# Antibody variants against a blue (type 1) copper domain-containing protein

Target sequence: MKRTIYALITFILLSAGTAYGKTFTLKTTMSGEFAFVGPDGTKNPTLELHEGDVVELIIENGDGAPHVFAIPELEVKSNRVDTVGERTIVRFVVKKGVFKYFCPLPGHRRLGMEGTIVCRRK

Starting antibody Fv, with heavy and light chains each numbered sequentially: VH: EVQLVQSGAEVKKPGESLKISCKGSGYTFTSSGIGWVRQMPGKGLEWMGIINPDDSAIRYSPSFQGQVTISADKSITTAYLQWSSLKASDTAMYYCARLNRDGDTFSQHWGQGTLVTVSS VL: DIVMTQTPLSSPVTLGQPASISCRSSQSLDYDEEYGLLYWLQQRPGQPPRLLIYEISKRASGVPDRFSGSGAGTDFTLKISRVEAEDVGVYYCMQSYSYNRTFGGGTKVEIK

The predicted pose of the binder on its target:
Amino acid sequence: MKRTIYALITFILLSAGTAYGKTFTLKTTMSGEFAFVGPDGTKNPTLELHEGDVVELIIENGDGAPHVFAIPELEVKSNRVDTVGERTIVRFVVKKGVFKYFCPLPGHRRLGMEGTIVCRRK
Amino acid sequence: EVQLVQSGAEVKKPGESLKISCKGSGYTFTSSGIGWVRQMPGKGLEWMGIINPDDSAIRYSPSFQGQVTISADKSITTAYLQWSSLKASDTAMYYCARLNRDGDTFSQHWGQGTLVTVSS
Amino acid sequence: DIVMTQTPLSSPVTLGQPASISCRSSQSLDYDEEYGLLYWLQQRPGQPPRLLIYEISKRASGVPDRFSGSGAGTDFTLKISRVEAEDVGVYYCMQSYSYNRTFGGGTKVEIK
């Protein structure tokens, strides 16, 4: 059911414009502390979403340390990326609210690997 | 075919500078990190650090921080390991290594090594 | 730093007989239930290291099935079921739990 719903939603989003599909790319980095970094260099960017957005999140290892992207409140967890240039993709839909994303590996959140998702009403 | 070709052996005196190279070919140079490994004569392997050639971000092993400089020039697909002032204790074999994962495929490629001898 | 301790330091074996190499880490290498961050390398005499085993038990491409890795937590083992002449060399375990990889001290496998 969810795969069929995602496929239909993806098709509808392509035909209806930009409101339904969101792609984010985050690179892991360590420059003093750990961070997820957006393409413009923003550390731990706030991800702005609207209810019903289908999110495709690409995680790239930029630092050679192991990392995972997780939103535990939503049961979202990426595969681990261990080596520089390694990539993984996690796909999810977020209900309205404010959620924390972070790397759940021991110590990484405390060392700065945390950001915020804001999912607003349509 | 992925290859890492290192510069030739070096014989140096204490206090001299040195820059050795590791040239990658057969892959997109900026898609993988290059790590450096020291092996002192008759000893085991020691991780020195890694560079991401795409943005030049570097992660040193703590015991090598401040002791060497790792760099890369992506325009000629080459990584470097460099000393500003060599010590006799820098006498060792130095390897570069590429570690790569693409999906479930994990691969590792090593340079042939550069022997550095530092003696008076 | 995570300390990796290998035993034995030297493993003389008769051709065709098994060899077993132990590696112990100073802290657990399990991140989650699926994948460990432990690797085994082989260094033949006069050659650079090469990868044998990644993620505790997965054989790298071109590695014969006589090599097997096992373990969990802090205790890991490399086994060679039937040692061949080409297996002479030094074997290292390595952890990559952080960006600062560390190696065990090495185990020399030789034919007696």

Every structure and binding outcome here is predicted rather than measured.

## Heavy G33A

Heavy G33, in CDR-H1, only grazes target V84. What happens when alanine adds a methyl group there?

Result: The swap is predicted to diminish binding sharply, and the starting design remains the parent sequence. No reliable complex emerges, so the cause is an inference: the site may lack room, or need a backbone shape that favors glycine.

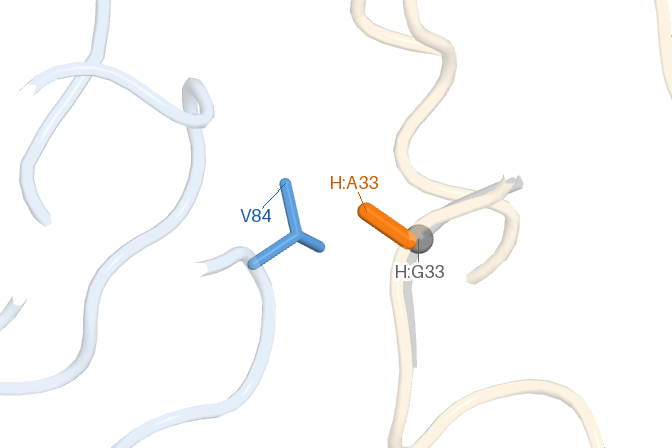
Heavy G33A is overlaid on the parent's pose beside target V84, with the old side chain gray, the new one orange and target residues blue. These views use one predicted model apiece and draw its polar contacts as dashes; the text follows the consensus of the predictions, so the two can differ.

## Heavy R59A/R101N

Heavy R59, in CDR-H2, rests against target M30 and hydrogen-bonds to its backbone. Heavy R101, in CDR-H3, lies against target E86 and forms a salt bridge with it. How do two shorter, neutral residues fare?

Result: Predicted binding is greatly diminished, and the mutant, which has no dependable pose, is set aside. Losing the salt bridge is a plausible cause, but this pair cannot separate the two swaps.

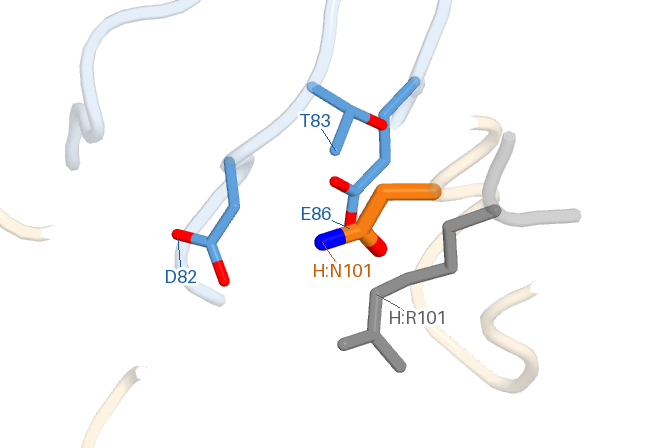
Heavy R101N is overlaid on the parent's pose near target D82, T83 and E86.

## Light S96V/Y99A

In CDR-L3, light S96 brushes target P66, while light Y99 leans on target M30 and A65. What follows from making the first hydrophobic and removing the ring of the second?

Result: Together they are predicted to boost binding, and this mutant becomes the parent sequence. Light V96 still only brushes target P66, and light A99 meets target F34. Heavy A57 gains contact with target M30 and heavy R101 gains a backbone hydrogen bond with target T83, while heavy I50 eases off target V84. Removing the ring may let the heavy loops settle differently, though neither swap can be credited alone.

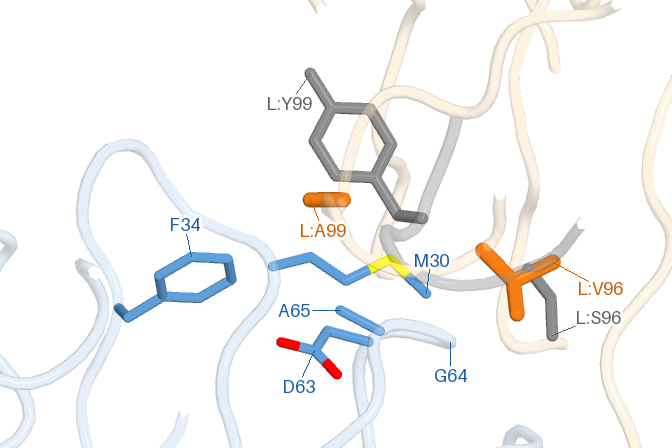
Light S96V/Y99A is shown with target M30, F34, D63, G64 and A65.

## Heavy I50F

Heavy I50, in CDR-H2, now makes only glancing contact with target M30, D63 and V84. How does a larger, aromatic side chain do here?

Result: Modelled binding diminishes steeply, so isoleucine stays. The complex is too uncertain to read, but a rigid ring may need more space than those light contacts suggest is available.

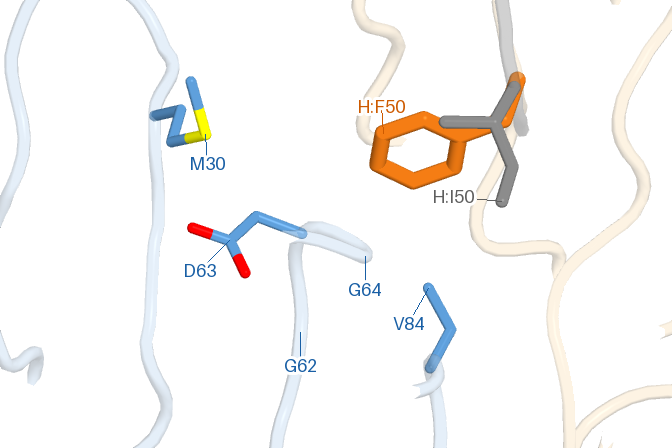
Heavy I50F is shown among target M30, D63 and V84.

## Heavy D55M/light D30N

Heavy D55, in CDR-H2, forms a salt bridge with target K27, whereas light D30, in CDR-L1, has no consistent partner on the target. What does neutralizing both do?

Result: The pair is predicted to diminish binding severely and is dropped. No trustworthy pose is found. Methionine cannot pair with lysine's charge, which may matter, although the light swap could also contribute.

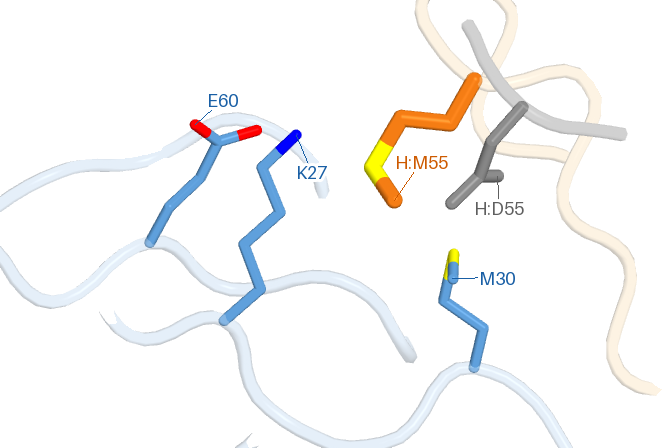
Heavy D55M appears with target K27, M30 and E60.

## Heavy R59S

In the current parent sequence, heavy R59 lies against target M30 and F34. What if it shrinks to serine?

Result: Predicted binding is essentially unchanged, and the parent sequence keeps arginine. Serine still touches target M30, which gains contact with light A99 and loses it with heavy A57. Arginine's length and charge therefore seem dispensable here.

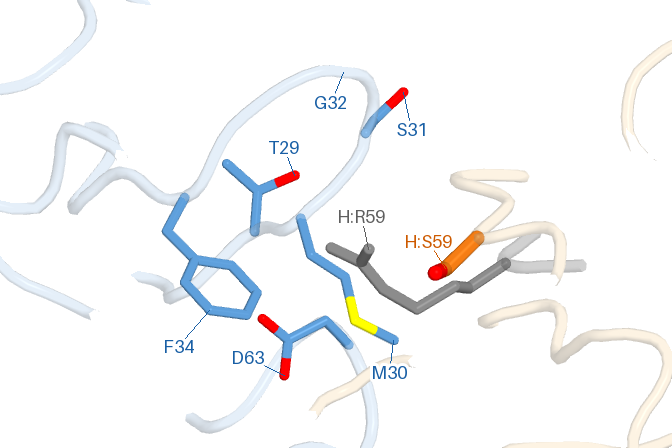
Heavy R59S is shown near target T29, M30, S31 and F34.

## Heavy I51F/R101Q

Heavy I51, in CDR-H2, makes no lasting target contact. Heavy R101 now forms salt bridges with target D82 and E86 and a backbone hydrogen bond with T83, though it also sits near the target's positive R80. How do phenylalanine and glutamine compare?

Result: This mutant is expected to diminish binding greatly, yields no convincing complex and is not kept. Glutamine cannot preserve the salt bridges, while phenylalanine might disturb the antibody's own packing. Either could be responsible.

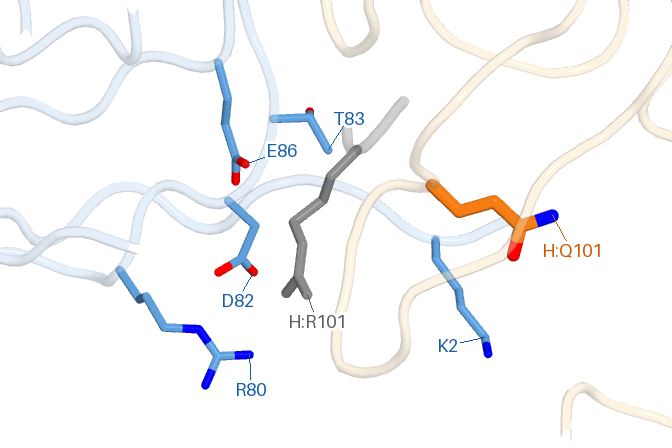
Heavy R101Q appears with target R80, D82, T83 and E86.

## Heavy R59Y/light Y31M

Heavy R59 contacts target M30 and F34, and light Y31, in CDR-L1, nestles against target V68, K77, P104 and L105. What comes of adding a ring at one site and removing one at the other?

Result: Computed binding is strongly diminished, with no reliable pose, and the parent sequence stands. Methionine may cover the patch less well than a flat ring. Tyrosine might also crowd heavy position 59, even though serine fits there.

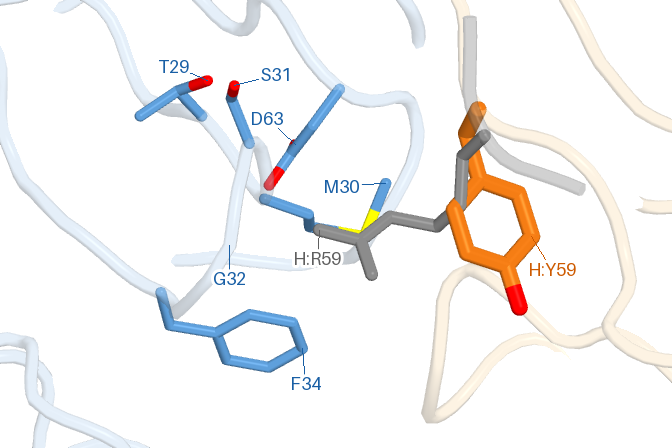
Heavy R59Y is shown beside target M30, F34 and D63.

## Heavy G33Y/light Y31P

Heavy G33 skims target V84, while light Y31 covers the target patch around P104 and L105. What happens with tyrosine at the first and proline at the second?

Result: The swaps are predicted to diminish binding drastically, and neither is retained. Without a credible complex, two explanations remain open: tyrosine may overfill the glycine site, and proline may bend CDR-L1 while removing its ring contacts.

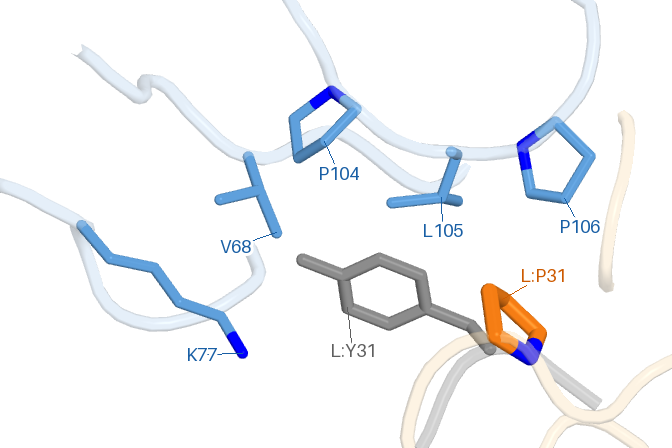
Light Y31P is overlaid on the parent's pose near target V68, K77, P104 and L105.

## Heavy G33D

Heavy G33 lies just within reach of target V84. How does aspartate fare as a single swap?

Result: Predicted binding again diminishes sharply, the pose is unresolved, and glycine stays. A charge beside a hydrophobic valine may be costly, but the alanine outcome suggests that simply having a side chain is the problem.

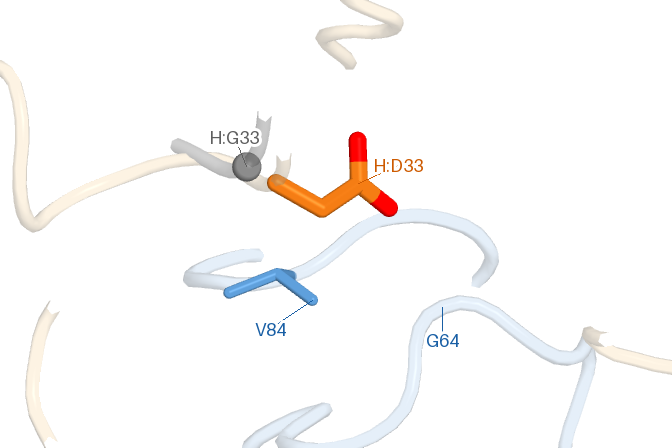
Heavy G33D is shown with target G64 and V84.

## Heavy R101G

Heavy R101 engages target D82, T83 and E86, close to the like charge of target R80. What does removing this side chain alone do?

Result: Glycine is predicted to diminish binding greatly, leaving no dependable pose, so arginine is kept. This mutant isolates the position. Its salt bridges probably outweigh any repulsion, though added loop flexibility could also hurt.

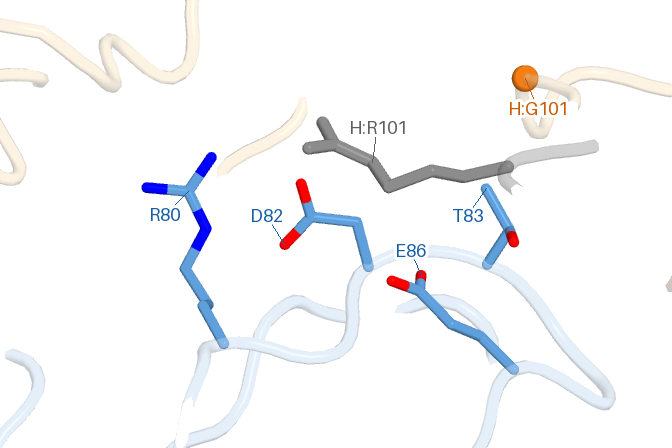
Heavy R101G is overlaid on the parent's pose beside target R80, D82, T83 and E86.

## Heavy G33A in the light S96V/Y99A background

Heavy G33 still grazes target V84, but CDR-L3 has changed since alanine was first tried. How does the same swap behave now?

Result: Modelled binding is once more heavily diminished, and the swap is discarded. Neither background gives a convincing complex, which suggests a constraint local to the glycine.

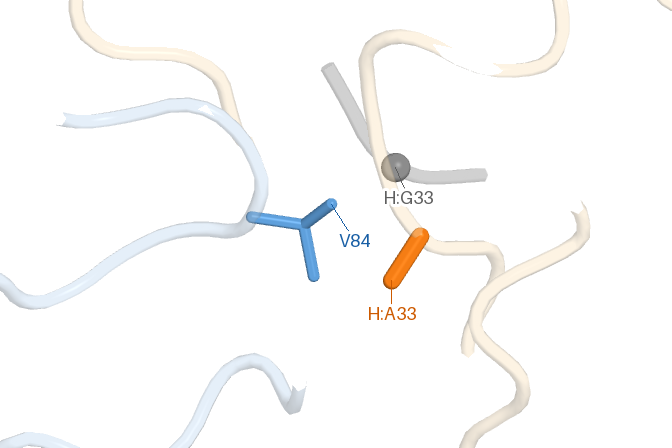
Heavy G33A appears next to target V84.

## Light Y97L

Light Y97, in CDR-L3, rests on target P106. What happens when branched leucine replaces the ring?

Result: Leucine is predicted to boost binding and joins the parent sequence. It keeps target P106 and adds both packing and a backbone hydrogen bond with target H108. Elsewhere, heavy R101 presses against target D82, and light Y31 loses target V68. The smaller side chain probably lets the loop approach closely enough to make the new bond.

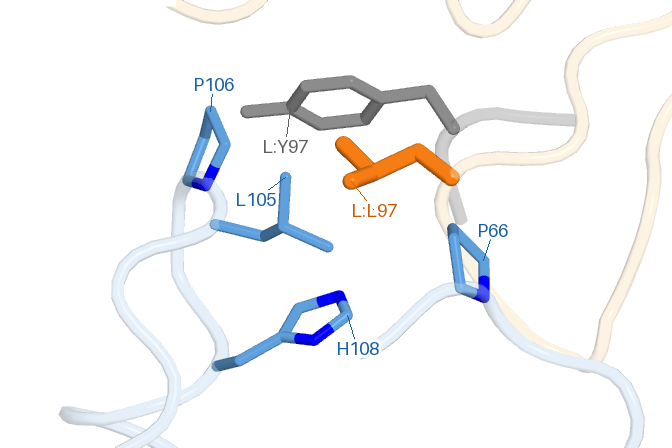
Light Y97L is shown with target P66, L105, P106 and H108.

## Heavy N52Y

Heavy N52, in CDR-H2, touches target M30 and V84 and hydrogen-bonds to the backbone of target G62. What does tyrosine do in its place?

Result: Expected binding diminishes by a wide margin, so asparagine remains. No reliable pose shows why, but the ring is probably too bulky for a spot so near the target's backbone.

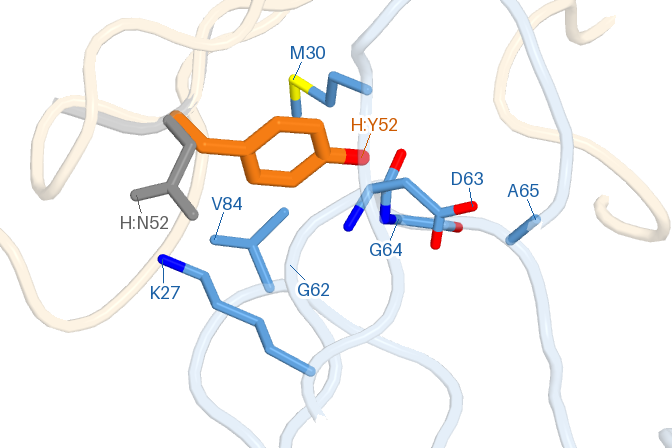
Heavy N52Y is overlaid on the parent's pose among target M30, G62 and V84.

## Light D30G

Light D30 has no regular contact with the target. What follows when glycine takes this CDR-L1 position?

Result: The swap gives a predicted boost in binding and is carried forward. Glycine itself only skims target P106, but light Y35 gains contact with target P104 and heavy F106 with target D82. Heavy R59 moves its hydrogen bond from the backbone of target T29 to that of M30. Heavy N52 loses its bond to target G62, and heavy D55 its salt bridge with target K27.

These mixed changes do not clearly explain the gain. A more flexible CDR-L1 may allow the whole antibody to reseat.

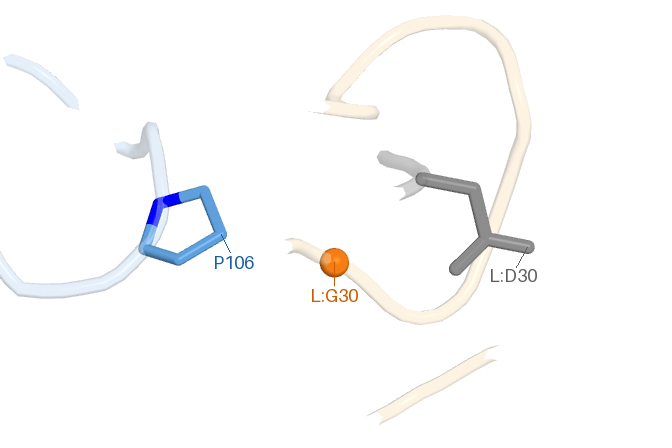
Light D30G appears beside target P106.

## What the predictions favor

The best design overall carries light D30G/S96V/Y97L/Y99A with an unchanged heavy chain. Its interface is confidently modelled, and the swaps together are predicted to boost binding greatly over the start.

Its sequence: VH: EVQLVQSGAEVKKPGESLKISCKGSGYTFTSSGIGWVRQMPGKGLEWMGIINPDDSAIRYSPSFQGQVTISADKSITTAYLQWSSLKASDTAMYYCARLNRDGDTFSQHWGQGTLVTVSS VL: DIVMTQTPLSSPVTLGQPASISCRSSQSLGYDEEYGLLYWLQQRPGQPPRLLIYEISKRASGVPDRFSGSGAGTDFTLKISRVEAEDVGVYYCMQVLSANRTFGGGTKVEIK

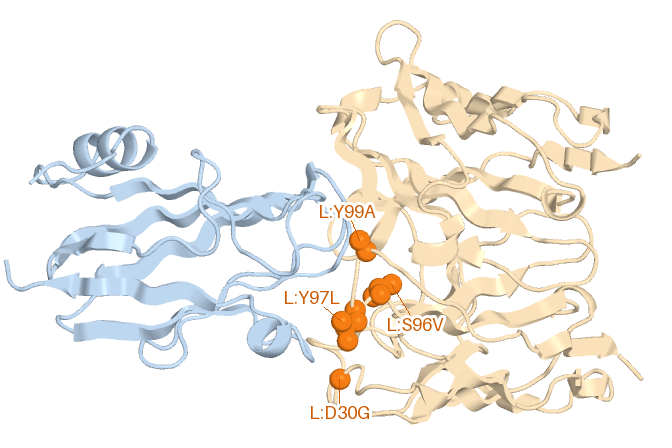
The whole final complex shows the target in pale blue and the binder in pale orange, with side chains that differ from the start as orange spheres.

On the heavy chain, the predictions favor glycine at position 33 and arginine at 101, whose long, positive side chain reaches target D82 and E86. Hydrophobic heavy L99 and F106 cover neighboring target T83. Around target M30 and V84, modest side chains such as heavy I50, N52 and A57 suit the surface, while heavy position 59 accepts arginine or serine.

On the light chain, they favor glycine at 30, leucine at 97 against target F34 and H108, and valine at 96, against target P66, paired with alanine at 99. In the final model, light Y35 and L37 cover the target's P104 to P106 loop, and acidic light E34 and E55 pair with target K77 and R80 respectively, though no swap tests these positions.

The predictions argue against adding a side chain at heavy 33, placing aromatic rings at heavy 50 or 52, or removing heavy R101. Replacing light Y31 or heavy D55 also looks risky, but that evidence comes only from paired swaps.